# Fitting a nanobody to thioredoxin

A tryptophan sits just ahead of the active-site cysteines of our target, a thioredoxin from the Bacteroidota/Chlorobiota group. Every structure and binding verdict here comes from computation, with no experiment behind it.

Target sequence: MATSVNETYSEIINGTTPVLVDFSAEWCGPCKMMAPILKELHGMLGSAVRILKIDVDRNPKLAAQYNISGVPTLILFQSGKVLWRQSGVMPANQLVKVIKQHAVLAA

Starting nanobody: QVQLVETGGGLVQAGGSLRLSCAASGNISGITHFGWFRQAPGKQRELVAAIESSVEIRYADSVKGRFTISRDNTKGSVYLQMNSLKPEDTAVYYCAALRPITGGGSKRYWGRGTQVTVSS

Co-folded model of the target and the binder:
């Protein structure tokens, strides 16, 4: 469990529900493309996956912790482990495949 | 590698104006966006204005109508004209750039910052 300063983020990524984190920047054109994609993904998977967006310019320590060099960067967590990561935009249907391939989804 | 150097900061009275400049050097081909950010003591860094290589421009609500971002692609320079300055605009102002990288995504580059102080 992370320190009390970051307990909400740490509690989310250490849970048994898979978490897809979008490390993004507010002014990044490709990052803006991820918003409708993540909304579509939420519509497809519902509560089986959590979706979290982290602004790397406002959260530089967190970005450094995960070595975020490019934006957007997508990281899939479950039970505190990084299961998969990729930089760049990815469509919702491919994200569904990635999540099902790497994570354990609840029934 | 991209290097960004800000100039033009200083002390100015409320209601006054300043023009910030940012010179980009190094591997600057392919920069798609420039931006200005600011950080006041005890606050999170916030976006002030951004400009894409086309004409897309974005401003924070708190500076709309007072600040103008512009870009000189031939010089690799970006500017922030700040008019009608308020004490609340006091902050360190950072120039930033985005450049696509191999493997997807864009890398952010930051200048060292320049202090702007607006006295009442």
């Amino acid at each position: 469990m992370a320190t009390s300063v970051n307990e909400t983020y740490s509690e989310i990524i250490n849970g048994t529900t898979p978490v897809l984190v979008d490390f993004s920047a507010e002014w990044c054109g490709p990052c803006k493309m991820m918003a409708p994609i993540l909304k579509e993904l939420h519509g497809m998977l519902g509560s089986a996956v959590r979706i979290l967006k982290i602004d790397v310019d406002r959260n530089p320590k967190l970005a450094a912790q995960y070595n975020i060099s490019g934006v957007p960067t997508l990281i899939l967590f479950q039970s505190g482990k990084v299961l998969w990561r990729q930089s760049g935009v990815m469509p919702a249907n491919q994200l569904v495949k990635v999540i099902k391939q790497h994570a354990v989804l609840a029934a | 590698q991209v290097q960004l150097v800000e100039t033009g900061g200083g002390l100015v009275q409320a209601g006054g104006s300043l023009r910030l400049s940012c010179a980009a050097s190094g591997n600057i081909s392919g920069i798609t966006h420039f931006g200005w950010f600011r950080q006041a003591p005890g606050k999170q860094r916030e976006l002030v204005a951004a400009i894409e290589s086309s004409v897309e421009i974005r401003y924070a609500d708190s500076v709309k109508g007072r600040f103008t971002i512009s870009r000189d692609n031939t010089k690799g320079s970006v500017y922030l004209q700040m008019n009608s300055l308020k004490p609340e605009d006091t902050a360190v102002y950072y120039c930033a750039a985005l450049r696509p990288i191999t493997g997807g995504g864009s890398k952010r580059y930051w200048g060292r910052g320049t202090q702007v102080t607006v006295s009442s």

Numbering is sequential along each chain. That tryptophan, target W27, starts among binder H33, F37, A50, A96 and L98. Each round alters the incumbent, the best binder so far.

## Round 1: L98->K, G103->R

In CDR3, L98 rests against target W27 and C28, while G103 grazes target S87. Would L98->K with G103->R tighten or loosen the grip?

Loosen it, by prediction, and no reliable pose emerges. Burying charge beside the tryptophan may be costly, but either substitution could be responsible.

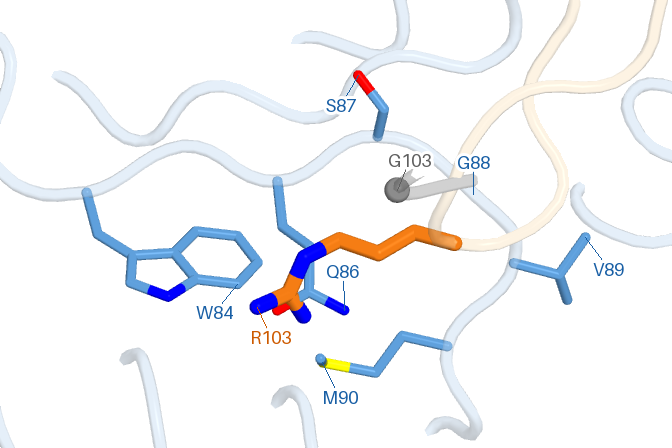
G103->R on the earlier pose near target S87, G88 and V89, with the old side chain gray, the new orange and the target blue. Only one of the repeated predictions is pictured each time, with dashes for its possible hydrogen bonds; only those that persist from model to model count as bonds in the text.

## Round 2: R58->Y, S106->H, K107->N

Binder R58, in CDR2, forms a salt bridge with target E26. In CDR3, S106 hydrogen-bonds to target V71, backbone to backbone, and K107 skims target S69 and G70. Does binding survive R58->Y, S106->H and K107->N intact?

No, predicted binding weakens sharply. Without a trustworthy pose, the cause stays unclear.

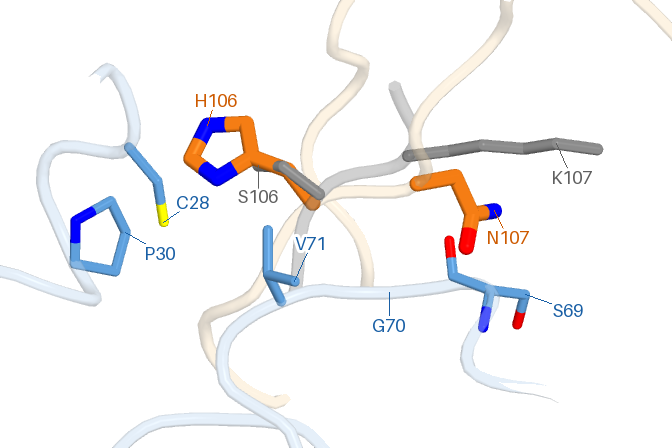
S106->H and K107->N near target P30, S69, G70 and V71.

## Round 3: R99->K

R99, in CDR3, has no lasting contact with the target. Does R99->K improve recognition?

Yes, modelled recognition improves, and K99 is kept. Lysine makes no lasting contact either, so contacts do not explain the gain.

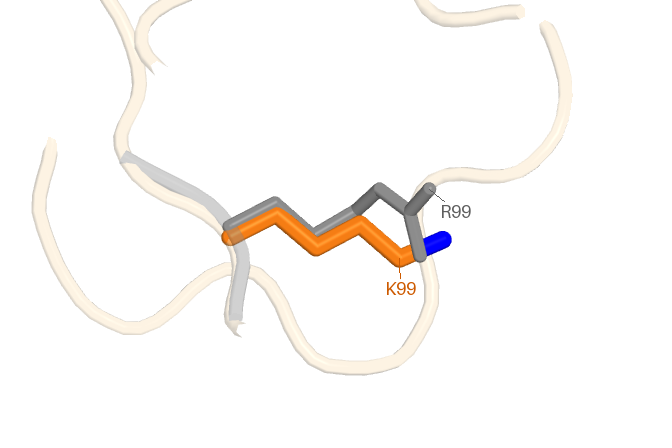
R99->K, with no target residue close enough to draw.

## Round 4: G105->Y

G105, in CDR3, brushes target V71, S87 and G88. Will the target be bound less tightly after G105->Y?

Yes, far less tightly in the prediction, with no convincing pose. The loop as it stands may be unable to accommodate the ring.

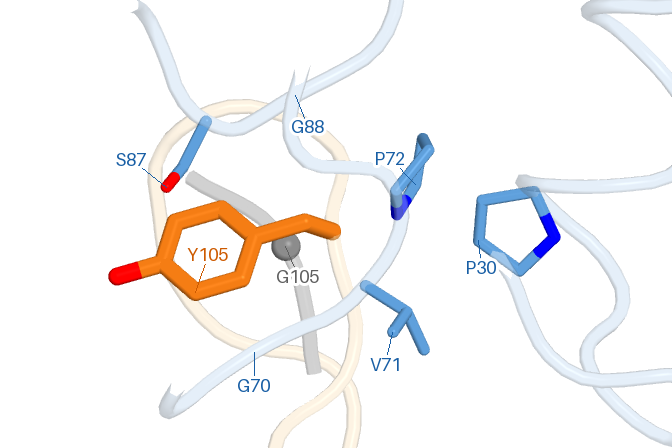
G105->Y near target G70, V71, S87 and G88.

## Round 5: G104->Y

Neighbouring G104 lightly touches target S87 and G88. How does G104->Y alter recognition?

Computed recognition worsens greatly. Y104 lies against target V89 and bonds to its backbone, while binder R58 stops packing against target E26. With other contacts gained too, the large drop has no clear explanation.

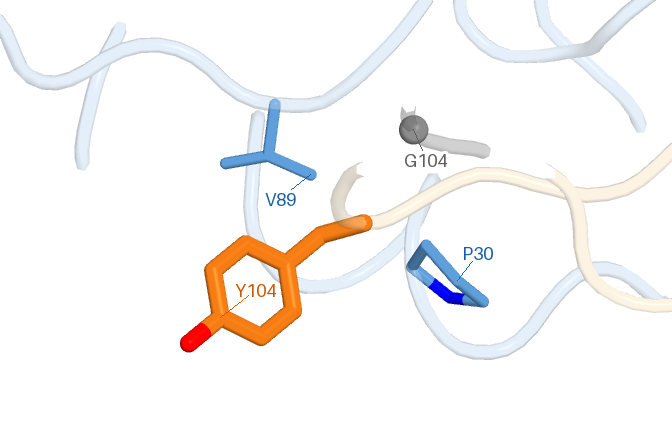
G104->Y near target P30 and V89, with the old binder laid onto the new pose.

## Round 6: G105->Y, S106->Y

G105 still only brushes the target, and S106 holds the backbone of target V71. Does the G105->Y, S106->Y variant lose affinity?

No, it gains predicted affinity and becomes the incumbent. Y105 covers target G70, V71, S87 and G88, hydrogen-bonding to target S69 and G70. Y106 keeps the backbone bond and meets target C28 and P30, while binder R58 loses its backbone bond to target E26.

Since G105->Y alone fares badly, S106->Y makes the difference here, perhaps by seating the loop so that Y105 can lie over the target's glycines.

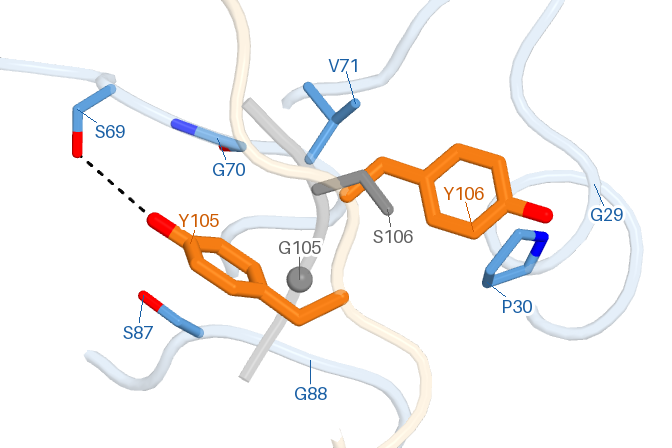
G105->Y and S106->Y near target P30, G70, V71 and G88.

## Round 7: E52->R, G104->S, R108->K

E52, in CDR2, grazes target W27, and G104 skims target V89 and nearby residues. R108, in CDR3, spans target V56 and I68 through V71, with a salt bridge to target D57. Would E52->R, G104->S and R108->K tighten or loosen the grip?

Loosen it greatly, the model says. S104 bonds to the backbone of target V89, but R52 finds no steady partner. K108 keeps the salt bridge while losing arginine's packing. These losses may outweigh the new bond.

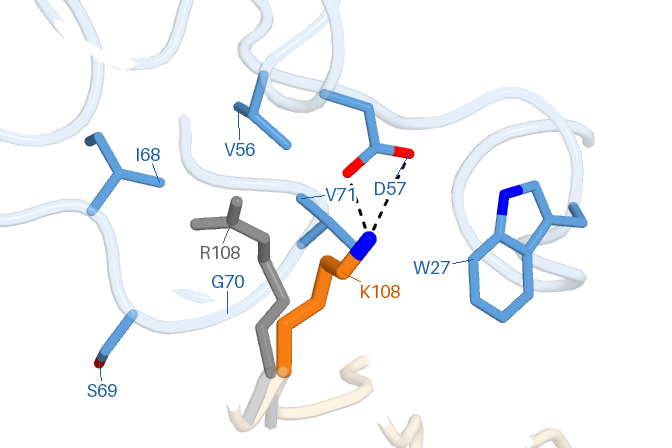
R108->K near target V56, D57, I68 and S69.

## Round 8: G103->E, Y106->H

G103 now shares a backbone hydrogen bond with target V89, and Y106 leans on target C28 and P30. Does binding survive G103->E and Y106->H intact?

No, it is predicted to weaken. E103 loses that bond, and H106 lets go of target C28. Reduced loop flexibility or the smaller ring could be responsible.

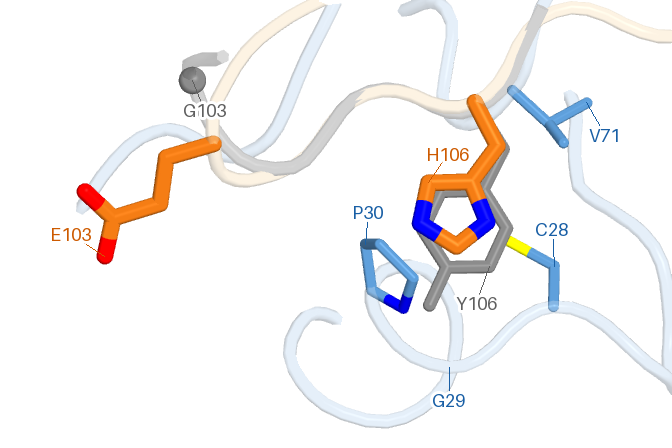
G103->E and Y106->H with target C28, P30 and V71.

## Round 9: F34->M, G104->V

F34, in CDR1, scarcely reaches target W27, and G104 makes only glancing contacts. Do F34->M and G104->V improve recognition?

No, computed recognition worsens. V104 engages target M33 and V89, and M34 stays marginal. Binder H33 loses a hydrogen bond to target W27, but the contacts give no clear cause.

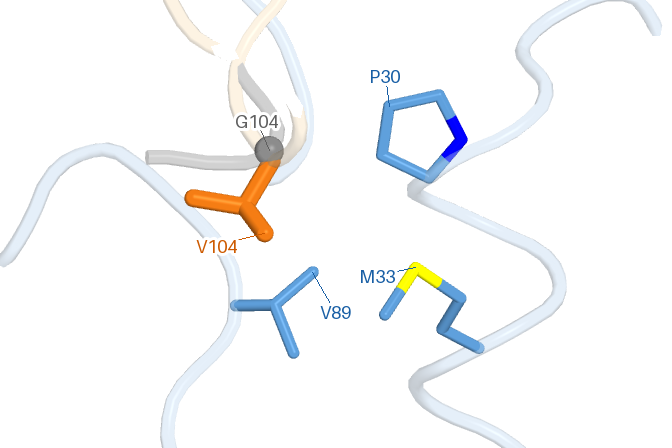
G104->V near target P30, M33 and V89.

## Round 10: E52->L, K107->R

E52 sits at the fringe of target W27, and K107 rests on target S69. Will the target be bound less tightly after E52->L and K107->R?

No, more tightly by prediction, and both carry forward. L52 presses against target W27, while R107 retains lysine's contact. Leucine plausibly suits the indole ring better than a carboxylate does, though neither substitution is tested alone.

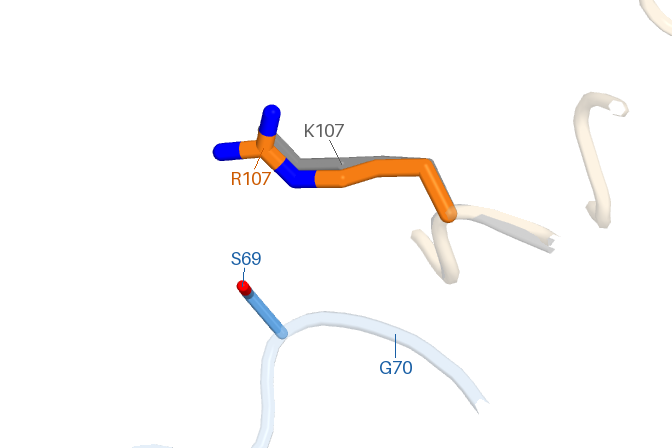
K107->R near target S69 and G70.

## Round 11: H33->R

H33, in CDR1, lies against target W27. How does H33->R alter recognition?

Modelled recognition worsens sharply. R33 keeps that contact and adds a hydrogen bond to the tryptophan's backbone, but binder A50, Y105 and R107 each lose some packing. The long, charged side chain may disturb the wider fit.

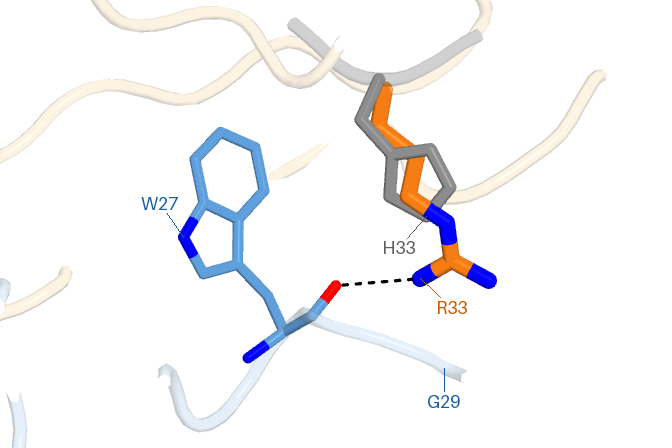
H33->R near target W27 and G29.

## Round 12: H33->N, G104->Y

H33 flanks target W27, and G104 now bonds to the backbone of target V89. Does the H33->N, G104->Y variant lose affinity?

No, predicted affinity is roughly preserved, and the incumbent stays. N33 touches and hydrogen-bonds to target W27, and Y104 meets target M33 and V89. Packing lost by binder A50 and Y106 may offset these gains.

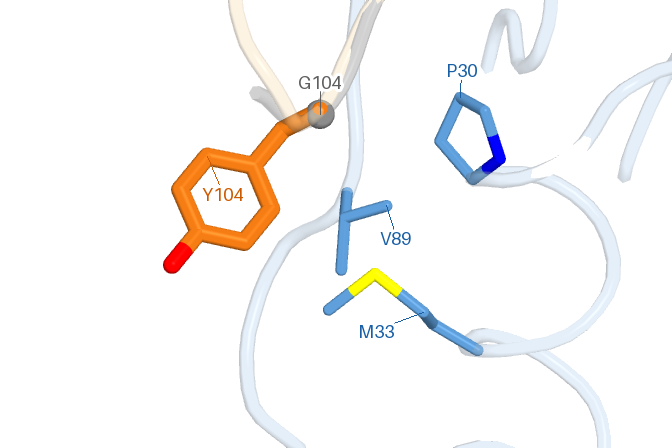
G104->Y near target P30, M33 and V89.

## Round 13: G104->Y, R108->T

G104 offers only backbone, while R108 contacts target V56, I68, S69 and G70. Would G104->Y with R108->T tighten or loosen the modelled grip?

Neither, likely, so the pair is set aside. Y104 again reaches target M33 and V89. T108 gives up target V56 and I68 but gains target V71 and another hydrogen bond to target S69, apparently an even trade.

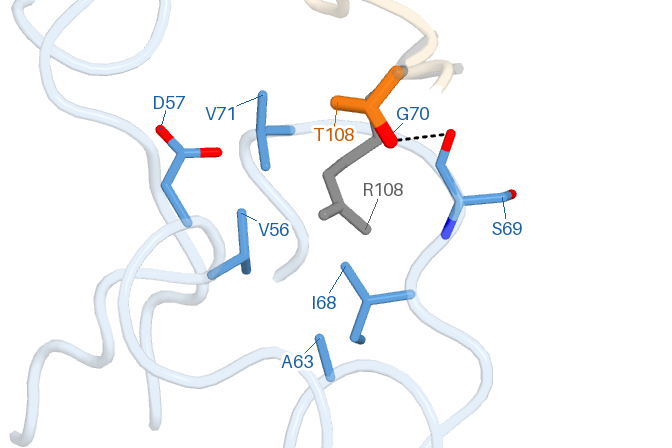
R108->T near target V56, S69, G70 and V71.

## Round 14: G104->Y

G104 retains its backbone bond to target V89. Does binding survive G104->Y alone?

Yes, essentially intact in the prediction, and the incumbent stands. Y104 keeps the bond and adds packing against target M33 and V89 without evident benefit. The contrast with round 5 suggests that tolerance depends on the rest of the binder.

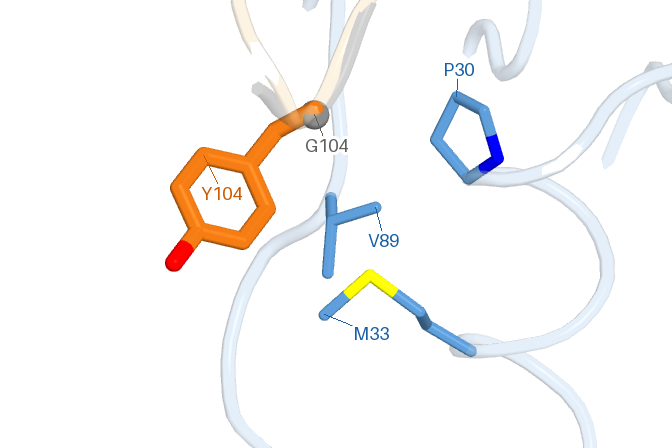
G104->Y beside target P30, M33 and V89.

## Round 15: G103->P, G104->Y, R108->T

G103 grazes target P30 and M33, while G104 and R108 hold the backbones of target V89 and S69 respectively. Do G103->P, G104->Y and R108->T improve recognition?

Yes, predicted recognition improves, and all three are kept. Y104 and T108 repeat their round 13 contacts, and P103 merely brushes target P30. Proline is the only difference from that round, so it may help by stiffening this loop in a suitable shape.

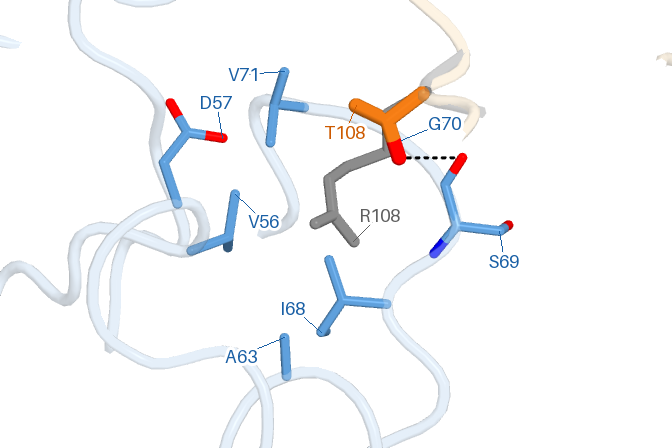
R108->T beside target D57, S69, G70 and V71.

## Round 16: Y104->R

Y104 lies across target M33 and V89. Will the target be bound less tightly after Y104->R?

Yes, less tightly, as modelled. R104 holds target V89 but loses target M33, suggesting that a ring covers this nonpolar patch better than a charged chain.

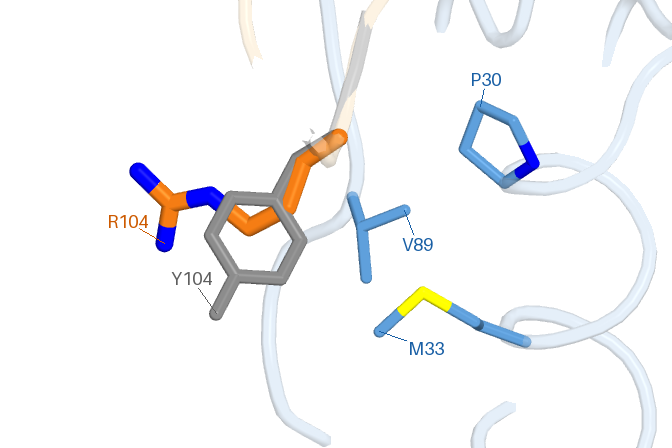
Y104->R near target P30, M33 and V89.

## Round 17: Y105->K

Y105 covers target G70, V71, S87 and G88. How does Y105->K alter recognition?

Computed recognition worsens greatly, leaving no dependable pose. Flexible, charged lysine probably cannot replace a flat ring against exposed backbone.

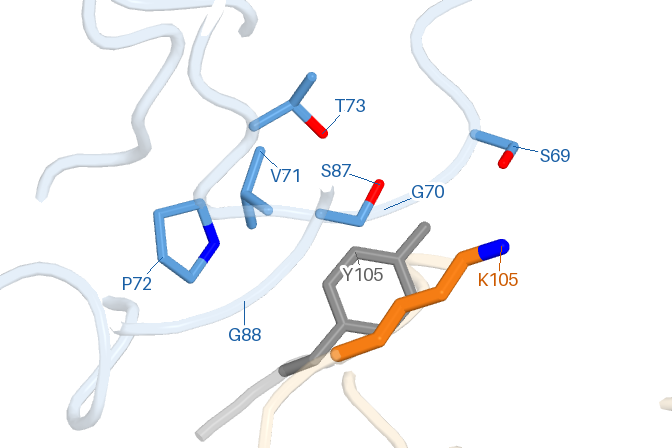
Y105->K near target G70, V71, S87 and G88.

## Round 18: F34->W

F34 remains at the edge of target W27. Does the F34->W variant lose affinity?

No, expected affinity is about the same, and the incumbent remains. W34 is just as peripheral, which may be why, although binder H33 regains its hydrogen bond to target W27.

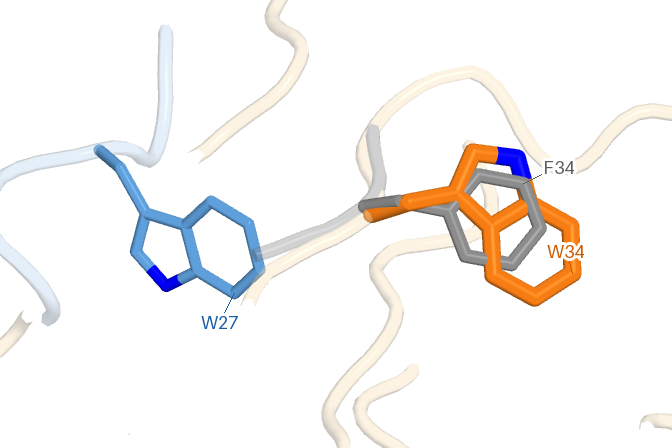
F34->W near target W27.

## What does this target want from a binder?

The best design comes from round 15 and carries E52->L, R99->K, G103->P, G104->Y, G105->Y, S106->Y, K107->R and R108->T. Its interface is confidently modelled, and its predicted binding is far better than the start's.

Final nanobody: QVQLVETGGGLVQAGGSLRLSCAASGNISGITHFGWFRQAPGKQRELVAAILSSVEIRYADSVKGRFTISRDNTKGSVYLQMNSLKPEDTAVYYCAALKPITPYYYRTYWGRGTQVTVSS

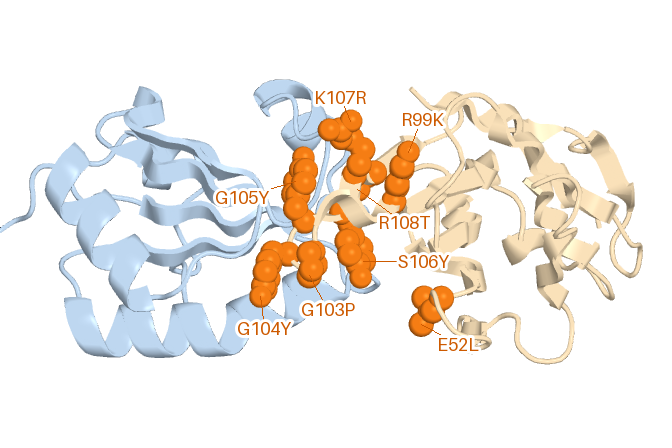
The final complex, with the target pale blue, the binder pale orange and side chains changed from the start as orange spheres.

The predictions favor a largely nonpolar enclosure for target W27, built from binder H33, F37, A50, L52, A96 and L98, with framework R45 and W110 meeting target D57.

They also favor a CDR3 whose positions 104, 106 and 108 pair with the backbones of target V89, V71 and S69. Tyrosines at binder 105 and 106 do well together, covering the target's glycines and P30. Tyrosine at 104 and threonine at 108 bring a gain once proline occupies 103.

The predictions argue against arginine at binder 33 or 104, lysine at 105, and bulky residues at 104 or 105 in the otherwise glycine-rich loop. Extra contacts alone do not ensure better predicted binding, so each side chain needs judging alongside its neighbours.